Mutating a minibinder against NusB

The target is the transcription antitermination protein NusB from Carnobacteriaceae: MSLTRRDIREKALQALFQLSANEGLTIDQAIQQALTSEDELQDEVEVVEVPKYLDLVVTGVLQNQAIIDEKIQANLENWSMNRLAKTDLIIMRVAIFEMLYVTDVPGRVALNEALEITKLYSDEKSRKFVNGVLAKIVDQEN

The starting minibinder has 71 residues: MAEELIEKLDEFAEKKGFPNLKLIGKIKRFIEKHPEKSFEEIIKDKDFQEMIKKSNKKSKKYFKKIKKVLQ

Folding the sequences together gives this model.
Amino acid sequence: MSLTRRDIREKALQALFQLSANEGLTIDQAIQQALTSEDELQDEVEVVEVPKYLDLVVTGVLQNQAIIDEKIQANLENWSMNRLAKTDLIIMRVAIFEMLYVTDVPGRVALNEALEITKLYSDEKSRKFVNGVLAKIVDQEN
Amino acid sequence: MAEELIEKLDEFAEKKGFPNLKLIGKIKRFIEKHPEKSFEEIIKDKDFQEMIKKSNKKSKKYFKKIKKVLQ
């Protein structure tokens, strides 16, 4: 059973969140933890084959984080980046990575997917905020 | 107030790399809907307790840690 791209975006959020919190964790470890961390009720932990798109998103966000964060900061208006919840920041990083670097994901799709993830992992105030920032970036990037 | 509770919850999750981000999100949304309630009132709320009961078994264990931090 393969993961959908929406599932993969959720796993990317989980992996990137763990990497931001744990200096000793490698990218491969964070991805495996996300793939096996579990809402699934299984008796044993298995090493899981990594979807190519998951690896692309996680490594791509990390490799391009400075550029991505610059775009976020430019569109925050009255907010400093330090005031953002880490979850909301990472959701936006994933979306902006897709907008900038993943040619088969239209910017509006990346925006809508970020909002769906925000509905699951954050609150309505965050969802409105994420929408406001990402909508401006979509308009800038066409 | 609700904003302070949400900030503490985010700080807890971020410092430890909390593995169940969906549970954090559910709790934040409940707090947001009840800005007049203290955390003690929220954990006694029947709808809140039902939300936690419907969570998977690992989430219930994690919620005990969250309660300790926010009390």

The site includes target helix residues Glu10, Gln14, Phe17, Gln18, Lys86, Leu120, Tyr121 and Lys125, and loop residues Ser122 and Asp123. All structures and binding effects here are computed, and none has been tested experimentally. Each mutant is made from, and compared with, the incumbent, the best design so far. Mutated residues are always the binder's.

1. Problem: Helix 2's Lys22 forms a salt bridge with target Glu10 and rests against Tyr121, while Gly25 grazes target Leu120, Tyr121 and Ser122. What follows from proline in place of Lys22 and serine in place of Gly25? Solution: The mutant scores far below the incumbent, with no reliable placement on NusB. Proline cannot form the salt bridge and may distort the helix, but serine could share the blame.

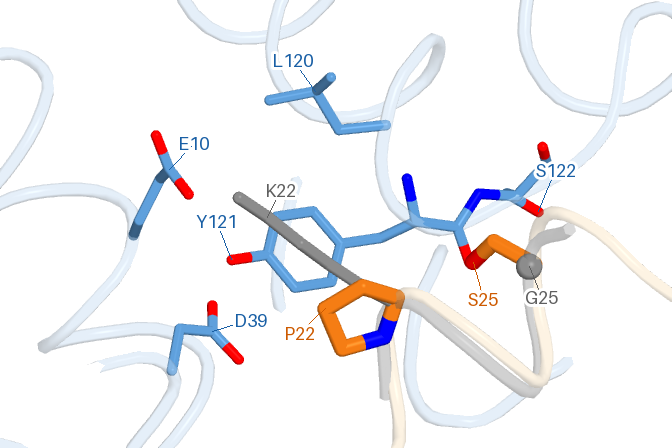
Pro22 and Ser25 overlaid on the earlier pose near target Glu10 and Tyr121, with old side chains gray, new ones orange and target residues blue. In every panel, a dashed line is a polar contact in that particular model; the text counts only contacts that most of the models share.

2. Problem: Glu3, in helix 1, has no lasting target contact. Does aspartate in place of Glu3 matter? Solution: The mutant ranks higher and becomes the incumbent. Asp3 forms a salt bridge with target Lys125, perhaps because the shorter side chain positions the same charge better.

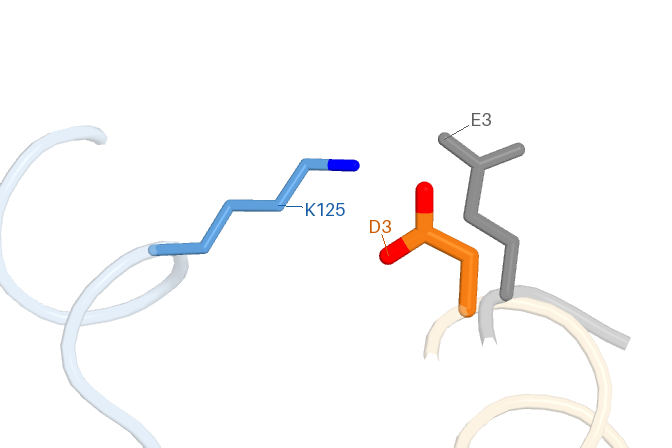
Aspartate in place of Glu3, with target Lys125.

3. Problem: In helix 1, Ala13 brushes target Phe17, while Glu14 lies against Phe17 and Lys86 and hydrogen-bonds to the Lys86 backbone. How do lysine in place of Ala13 and arginine in place of Glu14 fare? Solution: The calculation strongly disfavors the pair and finds no dependable pose. Positive charge near target Lys86 may be repelled, though neither mutation is isolated.

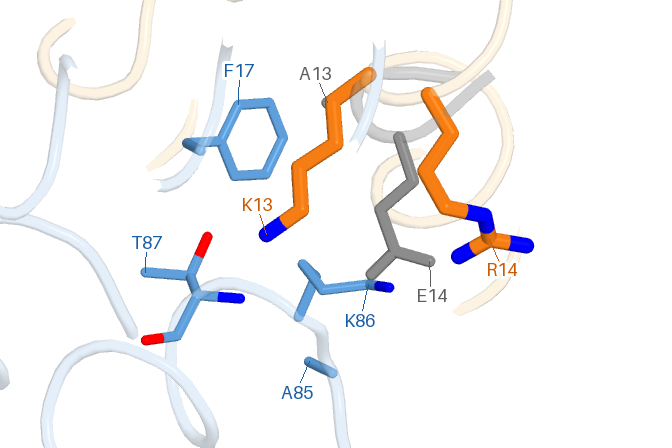
Lys13 and Arg14 overlaid on the earlier pose near target Phe17 and Lys86.

4. Problem: Asp10, in helix 1, only skims target Ala85. What about histidine in place of Asp10? Solution: The mutant ranks much lower, and its placement is uncertain. So light a contact does not explain the loss.

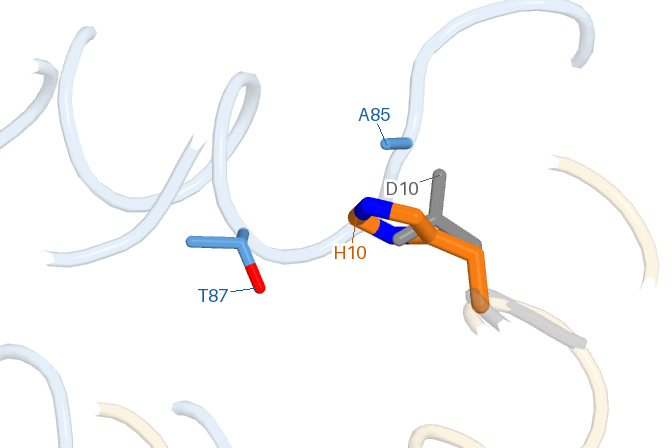
His10 overlaid on the earlier pose near target Ala85 and Thr87.

5. Problem: Loop residue Pro19 lightly touches target Gln18. What does phenylalanine in place of Pro19 do? Solution: By the model, the mutant is far less likely to bind, although the ring reaches target Gln18, Gln33 and Ser37. Proline may shape the loop in a way that outweighs added contact with these polar residues.

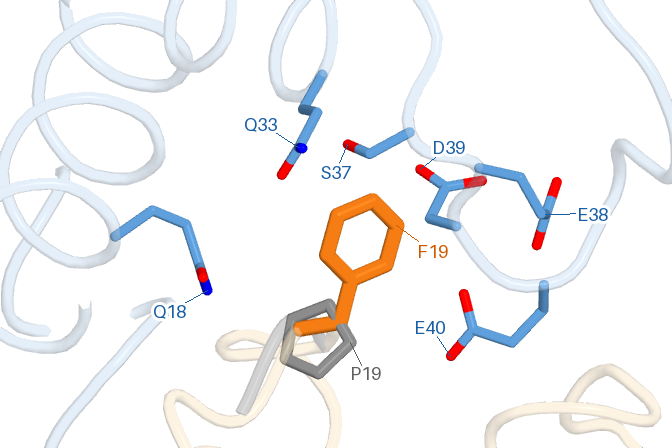
Phenylalanine in place of Pro19, with target Gln18, Gln33 and Ser37.

6. Problem: Asn56 sits in a loop without consistent target contact. How does threonine in place of Asn56 compare? Solution: It scores above the incumbent and is carried forward with Asp3. Threonine makes no lasting contact either, leaving the gain unexplained.

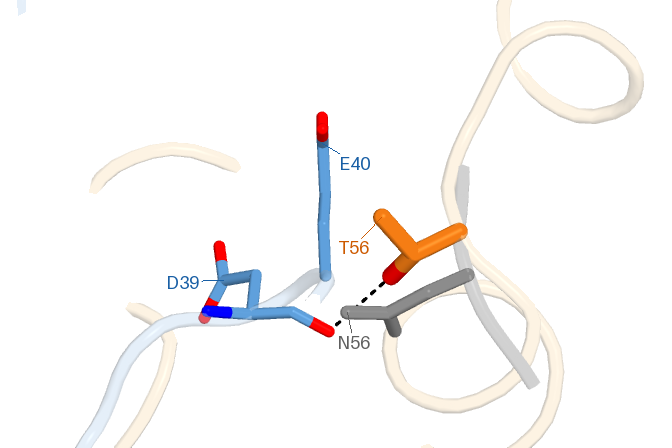
Threonine in place of Asn56, with target Asp39 and Glu40.

7. Problem: Loop residue Lys16 also lacks a stable target partner. What comes of threonine in place of Lys16? Solution: The two rank about level, so the incumbent stays. Thr16 remains unpartnered while contacts shift elsewhere. Binder Ile6 meets target Asp123, and binder Ala13 settles against Phe17. The backbone hydrogen bond of binder Phe18 moves from target Gln18 to Gln14, binder Lys28 loses its bond to Ser122, and binder Arg29 leaves Asp123. These changes may cancel out.

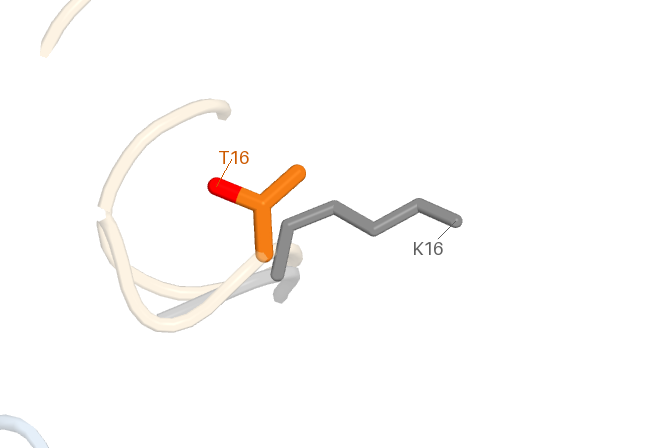
Threonine in place of Lys16, with no target residue near enough to draw.

8. Problem: Glu14 touches target Phe17 and Lys86 and bonds to the latter's backbone. What happens with tryptophan in place of Glu14? Solution: The mutant scores well below the incumbent. Tryptophan keeps both neighbors and adds target Ser20 and Ala21, but the backbone bond disappears, as does binder Lys28's bond to Ser122. Extra surface apparently cannot replace an acidic hydrogen-bond acceptor beside Lys86.

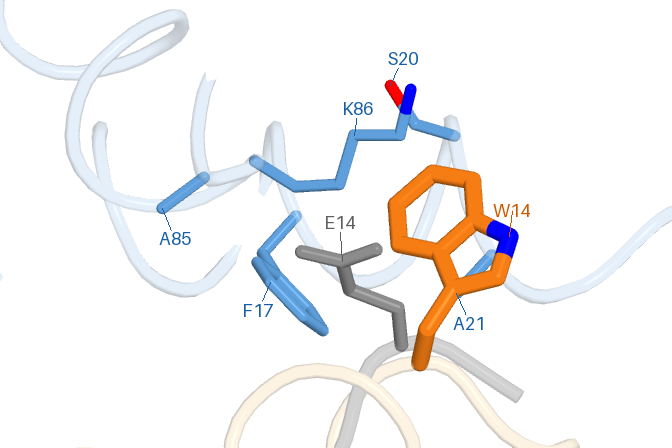
Tryptophan in place of Glu14, with target Phe17, Ser20, Ala21 and Lys86.

9. Problem: Leu21, in helix 2, nestles against target Phe17 and Tyr121. How does valine in place of Leu21 rank? Solution: It falls far lower, with no trustworthy pose. Valine is also hydrophobic, but is probably too short to fit snugly against these rings.

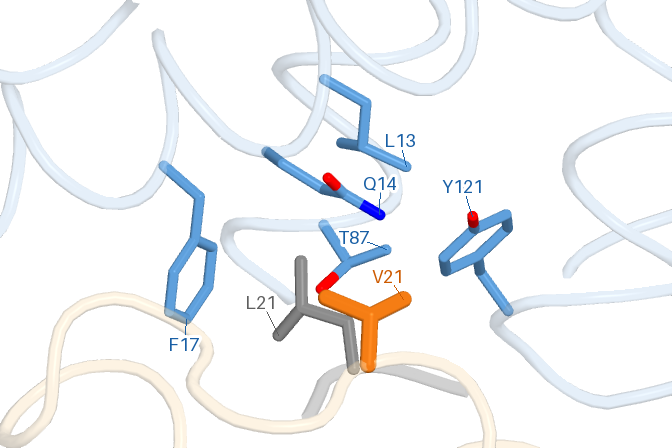
Val21 overlaid on the earlier pose near target Phe17 and Tyr121.

10. Problem: Lys22 pairs with target Glu10 and leans on Tyr121. What is the effect of phenylalanine in place of Lys22? Solution: The mutant is heavily disfavored by the calculation and cannot be placed with confidence. A ring might suit tyrosine, but it offers Glu10 no countercharge, which is the likely cost.

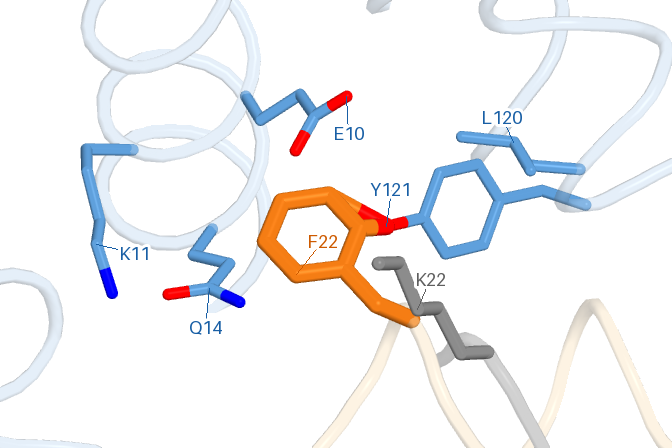
Phenylalanine in place of Lys22, with target Glu10 and Tyr121.

11. Problem: Helix 2's Glu32 touches target Glu124 and the like-charged Asp123, and hydrogen-bonds to the backbone of Glu124 and Lys125. Ile42, in helix 3, has no regular target contact. How do arginine in place of Glu32 and leucine in place of Ile42 perform? Solution: The mutant is more likely to bind, by the model, and both mutations join the incumbent. Arg32 gives up the backbone bonds and sits against target Lys125, a like charge, but forms a salt bridge with Asp123. Turning that repulsion into attraction plausibly helps, although Leu42, still without a target partner, may contribute.

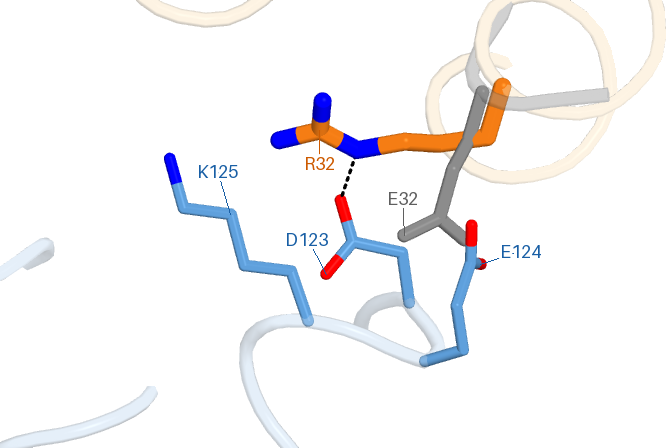
Arginine in place of Glu32, with target Asp123, Glu124 and Lys125.

12. Problem: Ala13 just reaches target Phe17, and Gly25 skirts target Leu120, Tyr121 and Ser122. What results from tyrosine in place of Ala13 and isoleucine in place of Gly25? Solution: The mutant ranks far lower and finds no convincing pose. Either larger side chain may crowd the interface.

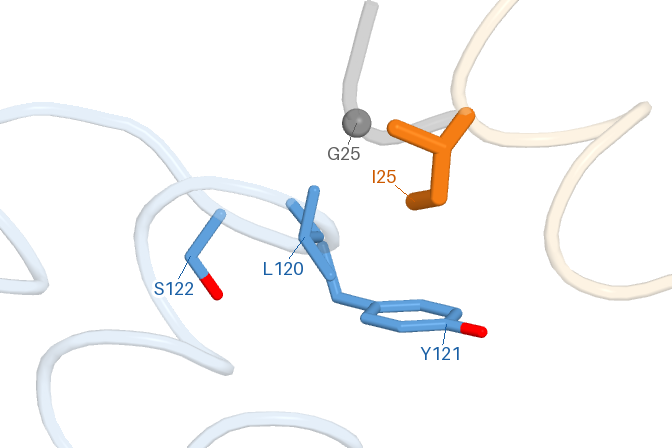
Isoleucine in place of Gly25, with target Leu120, Tyr121 and Ser122.

13. Problem: Glu14 engages target Phe17 and Lys86, while its helix neighbor Lys15 brushes target Ala21. What of arginine in place of Glu14 with glutamate in place of Lys15? Solution: The pair scores far below the incumbent, with no reliable placement. An acid next door does not rescue Arg14. Losing Glu14 is a plausible cause, given the tryptophan mutant, but Glu15 is untested alone.

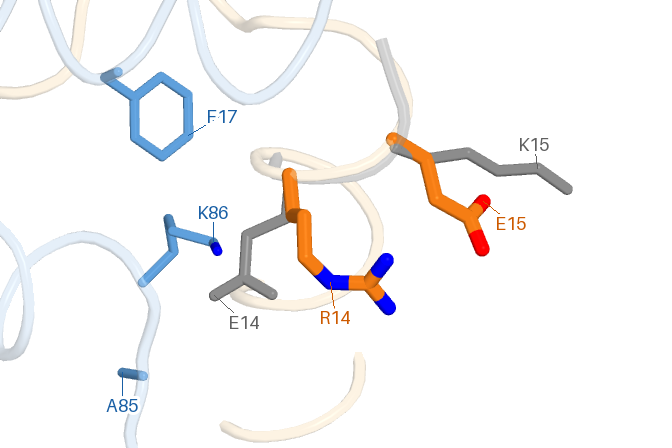
Arginine in place of Glu14 and glutamate in place of Lys15, with target Phe17 and Lys86.

14. Problem: Leu21 lies against target Gln14, Phe17 and Tyr121. How does tryptophan in place of Leu21 do? Solution: The model makes binding much less likely and leaves the pose unresolved. With valine also disfavored, this spot seems to need leucine's intermediate size and shape.

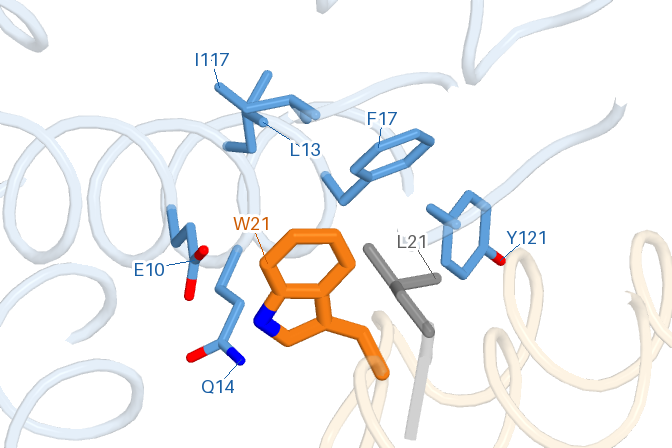
Tryptophan in place of Leu21, with target Gln14, Phe17 and Tyr121.

15. Problem: Loop residue Asn20 makes no persistent target contact. What does serine in place of Asn20 change? Solution: The mutant ranks much lower. Serine likewise has no partner, and binder Leu21 gains contact with target Leu13. These contacts do not account for the drop.

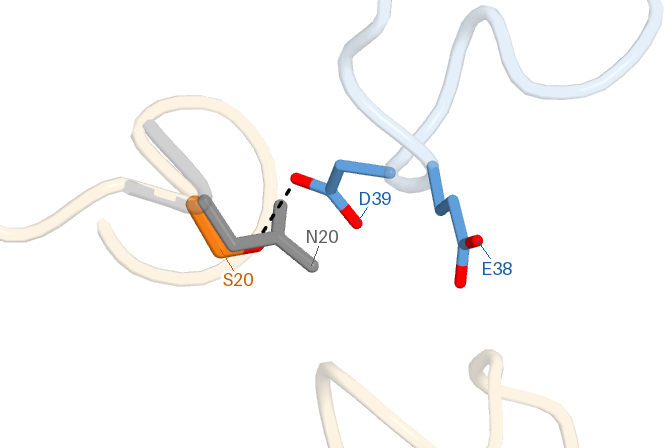
Serine in place of Asn20, with target Glu38 and Asp39.

16. Problem: Lys22 spans target Tyr121 and Glu10. Where does glycine in place of Lys22 land? Solution: It scores far below the incumbent, without a credible pose. Glycine, like proline and phenylalanine, removes the positive charge, so the salt bridge probably matters.

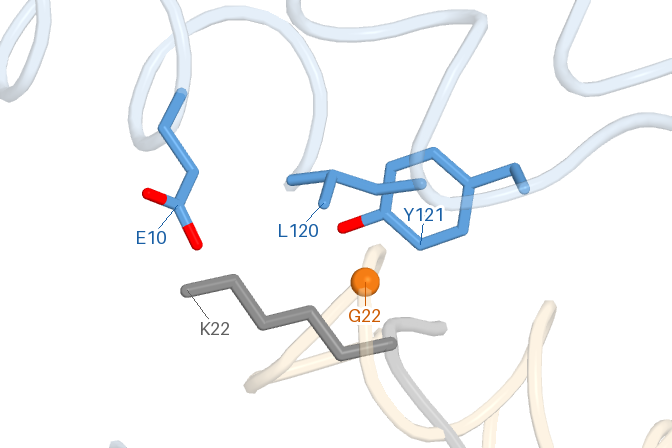
Glycine in place of Lys22, with target Glu10 and Tyr121.

17. Problem: Asp10 grazes target Ala85, and loop residue Phe18 hydrogen-bonds through its backbone to target Gln18. How do glutamate in place of Asp10 and tryptophan in place of Phe18 compare? Solution: The calculation disfavors the pair, and the incumbent stays. Both contacts persist and binder Asn20 gains a hydrogen bond to target Asp39, so the contacts offer no explanation.

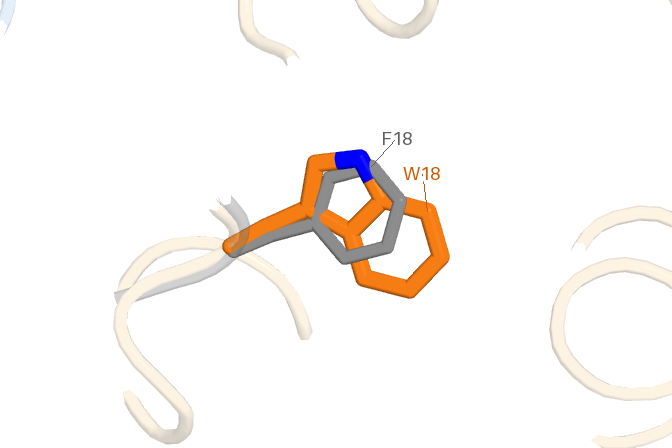
Tryptophan in place of Phe18, with no target residue near enough to draw.

The best design carries Asp3, Arg32, Leu42 and Thr56, and ranks far above the start, with a confidently predicted interface: MADELIEKLDEFAEKKGFPNLKLIGKIKRFIRKHPEKSFEELIKDKDFQEMIKKSTKKSKKYFKKIKKVLQ

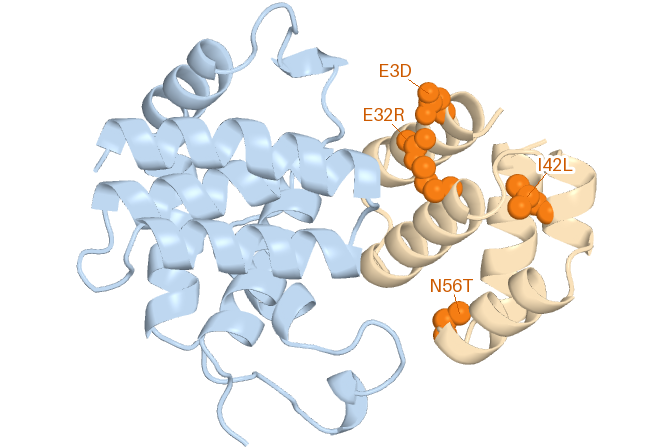
The final complex, with the target pale blue, the binder pale orange and side chains that differ from the start as orange spheres.

The predictions favor a binder with a medium-sized hydrophobic side chain, Leu21, against target Phe17 and Tyr121, surrounded by matched polar partners. These are Lys22 for target Glu10, Glu14 for target Lys86, Asp3 for target Lys125 and probably Arg32 for target Asp123. The modeled interface also uses hydrogen bonds from the backbone of binder Gly17 and Phe18 to target Gln18, and from binder Arg29 to the backbone of target Lys119, Leu120 and Ser122.

On the binder, the predictions argue against resizing Leu21, removing the charge of Lys22 or replacing Glu14 for extra surface. They also favor keeping Asp10, Pro19 and Asn20, despite their sparse contacts. Small residues look safer at positions 13 and 25, though these were changed only alongside other mutations.